# Swaps in a nanobody against a MarR-type protein

The target is an HTH marR-type domain-containing protein from Bacillales.

Target sequence: MLNTYIKECLYFTANRLSRVITKMAEDEFAASGLSPTYAYLLMAVYEKEGISQKELGEILHLQPSTVTRLVEKLAVKGLVYNRVEGRMSLIYTTDKGKALEKVIHECWMNLRSRYGAILGHAEGDELSLRLYEVSDQLENKD

Starting nanobody, numbered sequentially: QVQLVESGGGLVQAEGSLRLSCLVSGDVIGFLLMGWYRQAPGKQREFVARIWFWGDKTYADSVRGRFTISKDNSKKTLYLQMGSLQPEDTAVYYCRLFDRGSYWGQGTQVTVSS

Modelled complex:
């Protein structure tokens, strides 16, 4: 058996890692009542109340249509609202949305702690940041 | 564009203290994640300290208890308070920001004499 060539390709290893970490994230964020994707969008709003939909797409690395759909779904759930100022849509948390911040922070910390206990806490954080940097390099023309 | 400028480095005797600052300028969305790294001559750049947007902090084992990271979002500035400095802490210290991409400063030299 084997499978040495599979392990030597970023396509296979990154996709396998993605599936593994997605399952961990789904398990840990279940307490928030949100899938990790929605929880991460709220985390960006917590960081900057009044963040634009354009800024959300840029920081979360999502297509504009995806951001629009996710924001609309959170608004239907009563967790965010938007204000149109000029041609910009600015996103704010409702009281209900803000009330989730503690649980979402705990979920995020639990996810980091879970893989940090396996990989080493500093090592897990550095791997996450290295993957972000590699993704940025591969997406950009330097 | 985003620019990070470190300051506060210098020469200090062992057991001394320094405070590094990193000023962020340019078009940033927010300060989601910032940190300090260092590189001693002939070595790879290594992690020192990191601060997350909720204020959670992480330190390398070699500096835990001696260094304190903090930030002031209103001044767009990241800090590293370094205490009980040892010659092994001698390095160029770099500020790092993750916003829409990964950004590094040009570095500030810290030299600890015995």
């Amino acid at each position: 058996m084997l499978n040495t060539y599979i392990k030597e390709c970023l396509y296979f290893t990154a996709n396998r890692l993605s599936r593994v970490i997605t399952k961990m994230a789904e398990d840990e964020f279940a307490a928030s009542g949100l899938s990790p994707t929605y929880a991460y969008l709220l985390m960006a709003v917590y960081e900057k109340e009044g963040i634009s939909q354009k800024e959300l797409g840029e920081i979360l690395h999502l297509q504009p249509s995806t951001v629009t759909r996710l924001v609309e779904k959170l608004a239907v759930k009563g967790l965010v609202y938007n204000r149109v100022e000029g041609r910009m849509s600015l996103i704010y948390t409702t009281d209900k949305g803000k009330a989730l911040e503690k649980v979402i922070h705990e979920c995020w910390m639990n996810l980091r702690s879970r893989y940090g206990a396996i990989l080493g806490h500093a090592e897990g954080d550095e791997l996450s940041l290295r993957l972000y940097e590699v993704s940025d390099q591969l997406e950009n023309k330097d | 564009q985003v620019q990070l400028v470190e300051s506060g480095g210098g020469l200090v005797q062992a057991e001394g203290s320094l405070r590094l600052s990193c000023l962020v300028s340019g078009d940033v969305i927010g300060f989601l994640l910032m940190g300090w790294y260092r590189q001693a001559p002939g070595k790879q750049r290594e992690f020192v300290a990191r601060i997350w947007f909720w204020g959670d902090k992480t330190y390398a084992d070699s500096v835990r208890g001696r260094f304190t990271i903090s930030k002031d979002n209103s001044k767009k500035t990241l800090y590293l308070q370094m205490g009980s400095l040892q010659p092994e802490d001698t390095a160029v210290y770099y500020c790092r920001l993750f916003d829409r991409g990964s950004y590094w400063g040009q570095g500030t030299q810290v030299t600890v004499s015995s």

All structures and outcomes are computed rather than measured, with each effect reflecting how a model rates the predicted interface.

## Mutant 1

Q: Binder I29 touches target I51, E55 and I59; binder L33 meets target L129; binder W52 lies against target W108 and R112; binder D56 hydrogen-bonds to target H105. What do I29T, L33F, W52F and D56E do?

A: Predicted binding is much weaker. The binder cannot be placed reliably, so contacts cannot explain the loss.

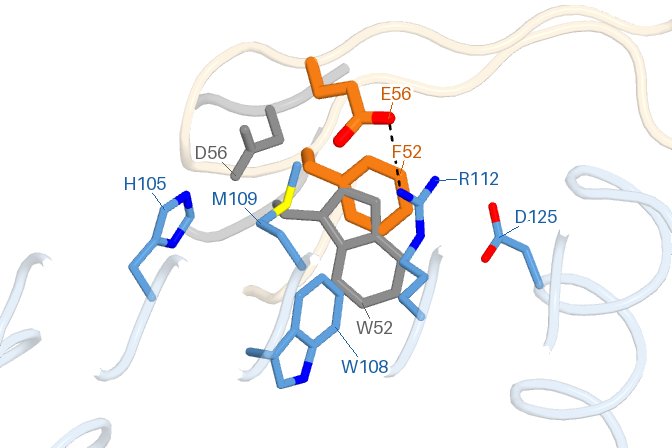
W52F and D56E near target H105, W108 and R112, with old side chains gray, new ones orange and target residues blue. These views use one predicted model apiece and draw its polar contacts as dashes; the text counts only contacts that most of the models share.

## Mutant 2

Q: In the binder's CDR2 loop, D56 hydrogen-bonds to target H105, while T58 grazes target R112 and D125. What follows from D56N with T58L?

A: The pair weakens predicted binding. The pose is uncertain, leaving each swap's role unclear.

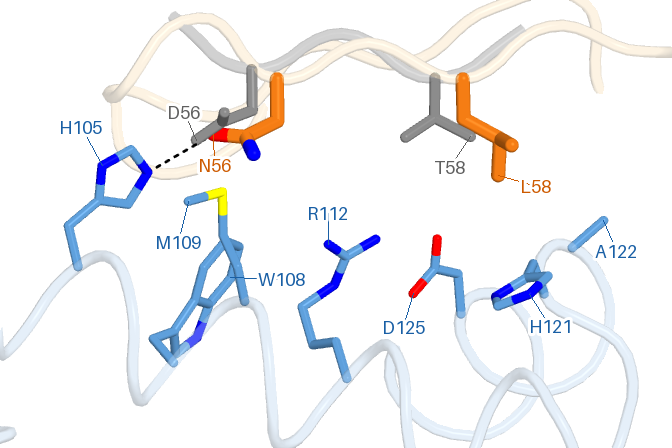
D56N and T58L near target H105, R112 and D125.

## Mutant 3

Q: What about T58L alone, replacing the threonine that grazes target R112 and D125?

A: Predicted binding is weaker, so the starting design stays. The leucine rests against target A122, a contact that does not explain the decline.

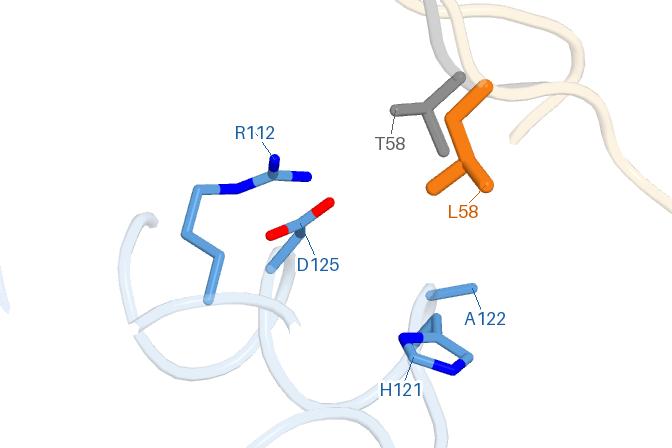
T58L near target R112, A122 and D125.

## Mutant 4

Q: Binder F53 touches target Y46 and E47. In CDR3, R96 pairs with target E133, D99's backbone hydrogen-bonds to target Y132, and G101 skims that tyrosine. How do F53L, R96Q, D99S and G101D fare?

A: They give much weaker predicted binding and no dependable pose. Removing R96's charge may contribute, but that swap is not isolated.

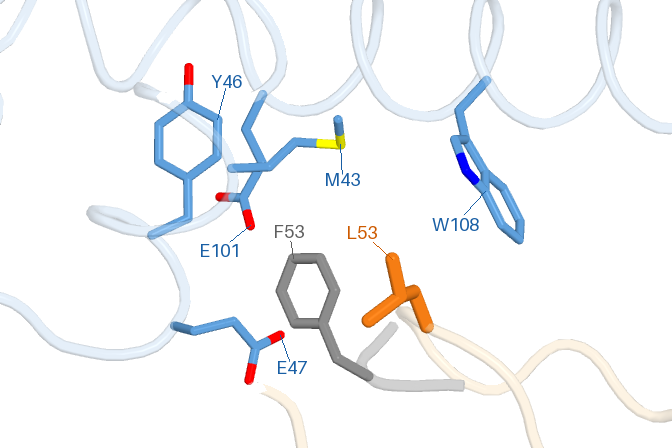
F53L near target M43, Y46 and E47.

## Mutant 5

Q: In CDR2, R50 forms salt bridges with target D125 and E126 and touches L129. Binder G55 has no steady partner, D56 bonds to target H105, and T58 grazes the target. What do R50F, G55N, D56N and T58L do?

A: Predicted binding is stronger, and all four swaps carry forward. In a shifted pose, F50 meets target L129, N56 meets target W108, and L58 lies against target D125 and E126. Binder N55 stays free, while framework Y37 moves its hydrogen bond from target E126 to E133. Since D56N with T58L hurt earlier, R50F, G55N or both probably make the difference.

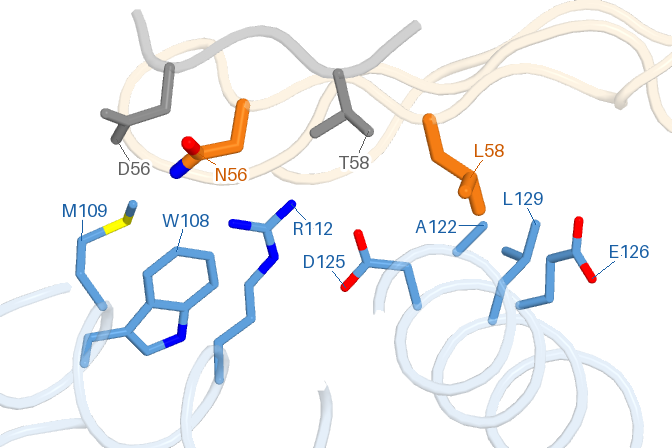
D56N and T58L near target W108, D125 and E126.

## Mutant 6

Q: Binder W52, W54 and N56 surround target W108, with W54 also touching target M43, I104 and H105. Binder F98 meets target Y132, E133 and D136. What comes of W52D, W54F, N56Y and F98L?

A: Predicted binding is far weaker than for the best design so far, with no reliable pose. Lost aromatic surface is a plausible cause.

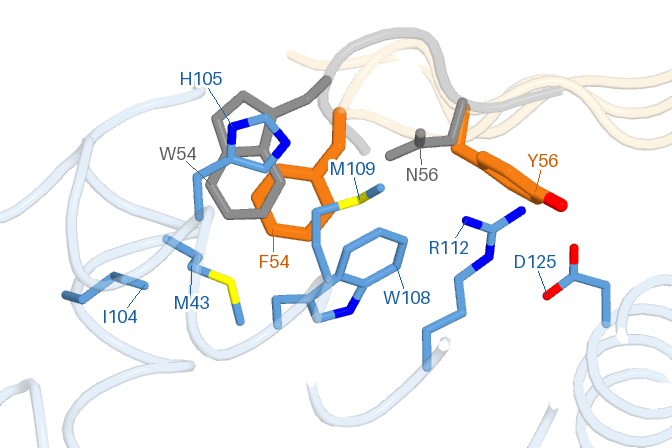
W54F and N56Y, laid onto the earlier design's pose, near target M43, H105 and W108.

## Mutant 7

Q: Binder W54 sits among target M43, I104, H105 and W108. What does W54Y do?

A: Predicted binding is essentially unchanged, and W54 stays. Tyrosine keeps target M43 and H105, while binder F31 gains target A44, E47 and I51, perhaps offsetting the smaller ring's lost contacts.

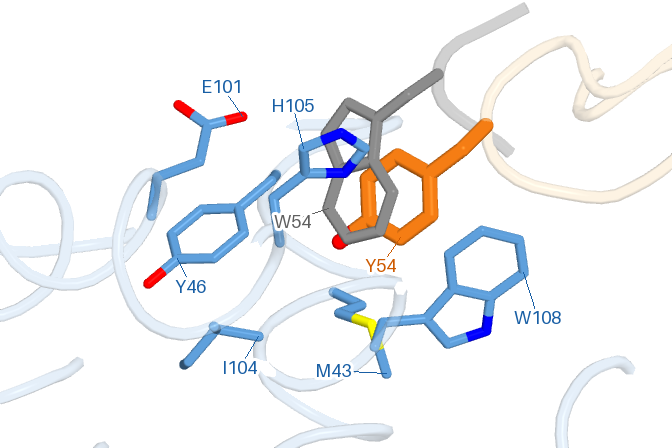
W54Y near target M43, I104, H105 and W108.

## Mutant 8

Q: Binder W54 occupies that same patch, and R96 forms salt bridges with target E133 and D136. How does W54F with R96S fare?

A: This mutant has weaker predicted binding. Phenylalanine keeps tryptophan's packing partners, whereas serine loses the salt bridges, making R96S the likelier cause.

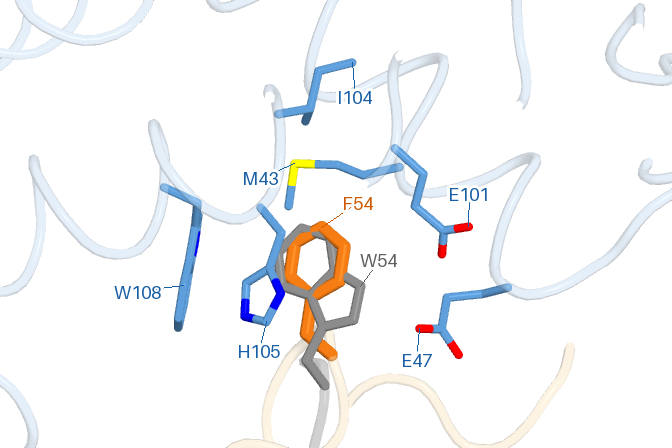
W54F near target M43, I104, H105 and W108.

## Mutant 9

Q: Binder L32 touches target E47 and I59. In CDR3, F98 meets target Y132, E133 and D136; R100 pairs with target E55 and E58; S102 touches target D136. What follows from L32Y, F98W, R100L and S102D?

A: Predicted binding becomes much weaker. Both new rings find contacts, but L100 cannot form salt bridges, and D102 puts negative charge beside target D136, which loses its pairing with binder R96. A poorer charge match probably contributes.

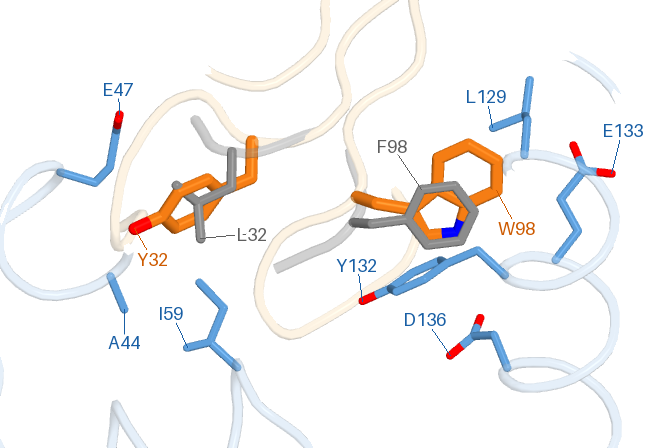
F98W and L32Y near target E47, I59, Y132 and E133.

## Mutant 10

Q: F31 in CDR1 has no steady target contact, and G101 in CDR3 skims target D136. What do F31L and G101Y do?

A: Together they strengthen predicted binding, and both are kept. L31 also lacks a steady partner and Y101 only brushes target N140, so the contacts leave the gain unexplained.

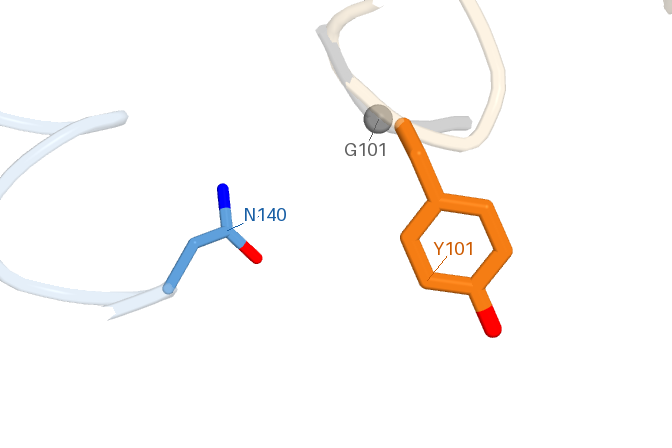
G101Y near target N140.

## Mutant 11

Q: Binder L32 touches target E47 and I59; F50 meets target L129; F98 lies along target Y132, E133 and D136; S102 hydrogen-bonds to target D136. How do L32Y, F50R, F98M and S102V fare?

A: The result is far weaker predicted binding. The pose shifts, and Y32 gains a hydrogen bond to target A44's backbone. However, M98 misses target E133 and D136, and binder V102 and Y37 lack the earlier hydrogen bonds to those acids. Loosening that patch may outweigh the gains.

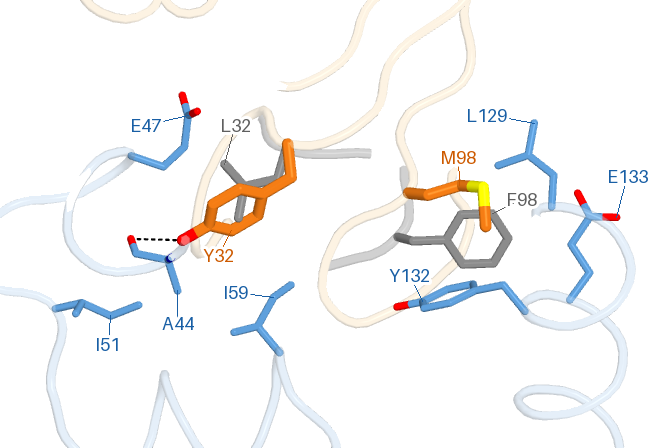
F98M and L32Y near target A44, E47, L129 and Y132.

## Mutant 12

Q: Binder W54 nestles among target M43, I104, H105 and W108, while binder R96 pairs with target D136. What comes of W54K and R96T?

A: Predicted binding is much weaker. Lysine forms a salt bridge with target E101, and threonine has no steady partner. The new charge pair apparently cannot replace both the ring's packing and arginine's salt bridge.

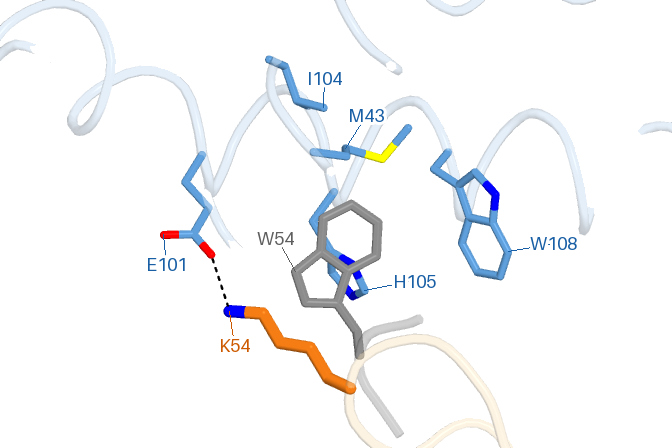
W54K near target M43, E101 and W108.

## Mutant 13

Q: Binder I29 touches target I51, E55 and I59; L33 meets target Y132; N56 meets target W108; R100 pairs with target E55 and E58, near K54. What do I29G, L33P, N56L and R100Y do?

A: They leave predicted binding far weaker and the pose unresolved. Lost packing, lost charge or a proline-strained backbone could each contribute.

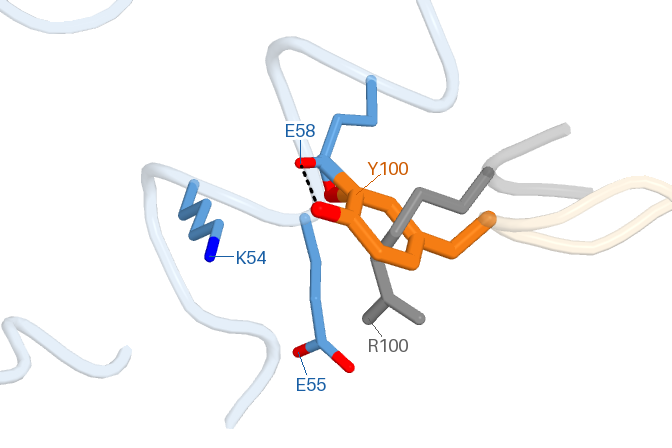
R100Y near target K54, E55 and E58.

## Mutant 14

Q: G30 in the binder's CDR1 makes no lasting target contact. What does G30M do?

A: Predicted binding is stronger, making this the best design so far. Methionine reaches target A44, E47 and I59, and its flexible, nonpolar side chain likely covers surface that glycine cannot. Elsewhere, binder W52 gains target D125 and F53 gains target Y40, although L32 leaves target I59 and R100 loses its salt bridge to target E55.

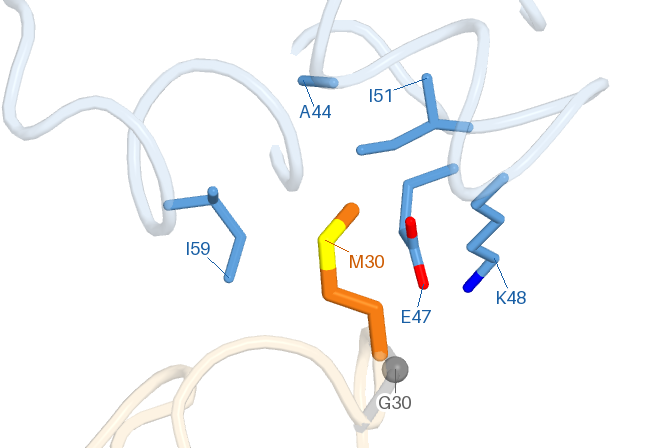
G30M near target A44, E47 and I59.

## Mutant 15

Q: Next door, binder L31 only brushes target E47. How does L31Q fare?

A: The swap weakens predicted binding. Glutamine finds no steady partner, while binder W52 loses target S128 and F98 loses target D136, suggesting an indirect effect.

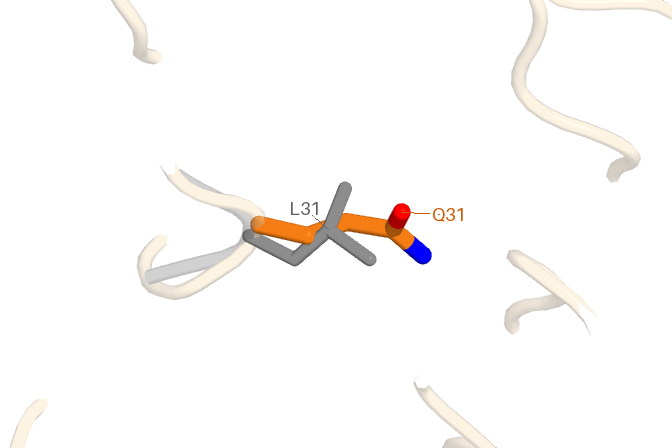
L31Q, with no target residue close enough to draw.

## Mutant 16

Q: Binder W52 lies against target W108, D125 and S128. What follows from W52Y?

A: Predicted binding holds about level, and W52 stays. Tyrosine keeps target W108 and hydrogen-bonds to target R112 and D125, which may compensate for its smaller ring.

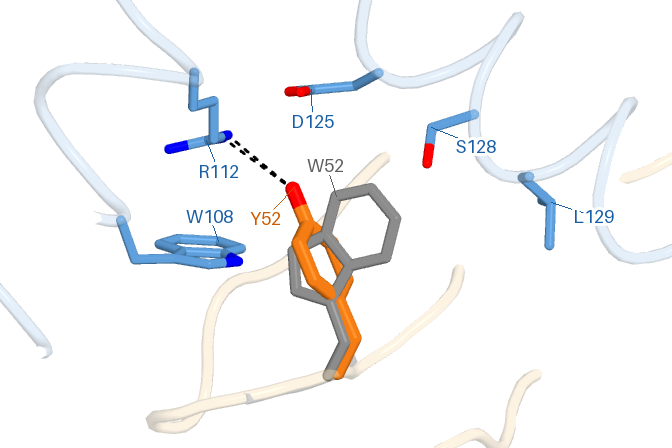
W52Y near target W108, R112 and D125.

## Mutant 17

Q: Binder L33 touches target Y132, and binder L58 spans target D125, E126 and L129. What do L33Y and L58P do?

A: Weaker predicted binding results. Y33 has no steady contact, and P58 keeps only target D125. Losing either leucine's packing could be responsible.

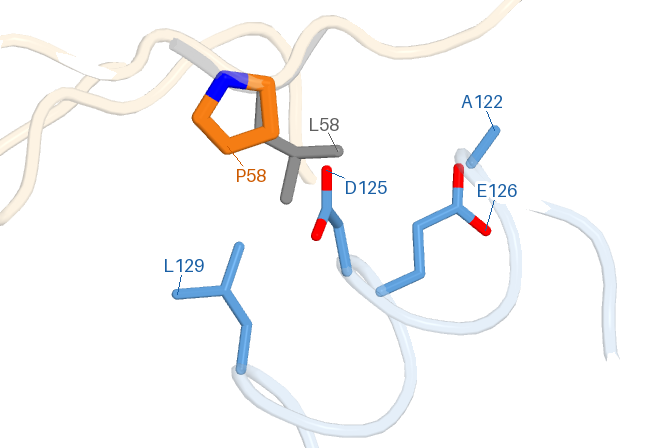
L58P near target D125, E126 and L129.

## Mutant 18

Q: Binder I29 touches target I51, E55, E58 and I59, and its backbone hydrogen-bonds to target K48. Binder L58 spans target D125, E126 and L129; Y101 brushes target N140; S102 bonds to target D136. How do I29P, L58E, Y101F and S102R fare?

A: Predicted binding is much weaker, without a trustworthy pose. Proline may distort CDR1, and the new glutamate may repel target D125 and E126.

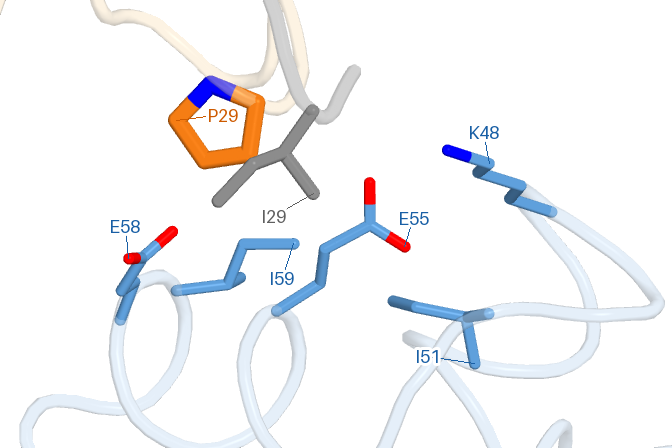
I29P near target K48, I51, E55 and I59.

## What the target wants from a binder

Mutant 14 is the overall best, with far stronger predicted binding than the start. It carries G30M, F31L, R50F, G55N, D56N, T58L and G101Y.

Final sequence: QVQLVESGGGLVQAEGSLRLSCLVSGDVIMLLLMGWYRQAPGKQREFVAFIWFWNNKLYADSVRGRFTISKDNSKKTLYLQMGSLQPEDTAVYYCRLFDRYSYWGQGTQVTVSS

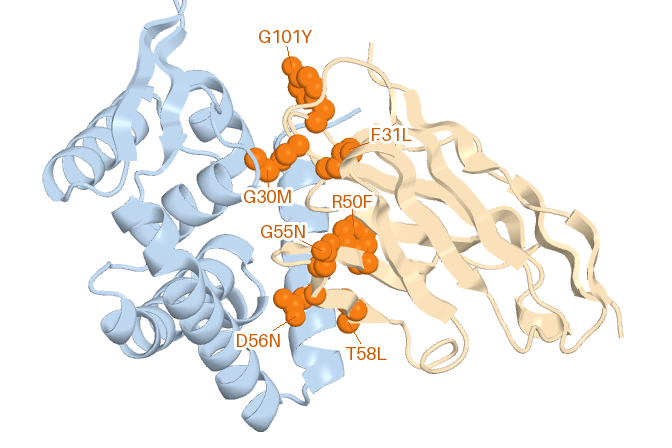
The final complex, with the target pale blue, the binder pale orange and changed side chains as orange spheres.

In CDR1, the predictions favor nonpolar I29 and M30 against the target patch of A44, I51 and I59. Leucine beats glutamine at binder position 31, despite little contact.

In CDR2, they favor aromatic rings at 52 and 54, around target M43, H105 and W108; tyrosine roughly matches tryptophan when tried singly at either position. Binder F50 and L58 cover target L129, although L58 hurts when added alone.

In CDR3, they favor partners for target acids: R96 for target E133 and D136, R100 for target E58, and hydrogen-bonding S102 for target D136. Aromatic F98 rests against target Y132.

The predictions disfavor mutants that remove those arginines, put acids beside target acids, introduce loop prolines, or replace the CDR2 tryptophans with charged residues. These warnings come from combined swaps, so each swap's own cost remains uncertain.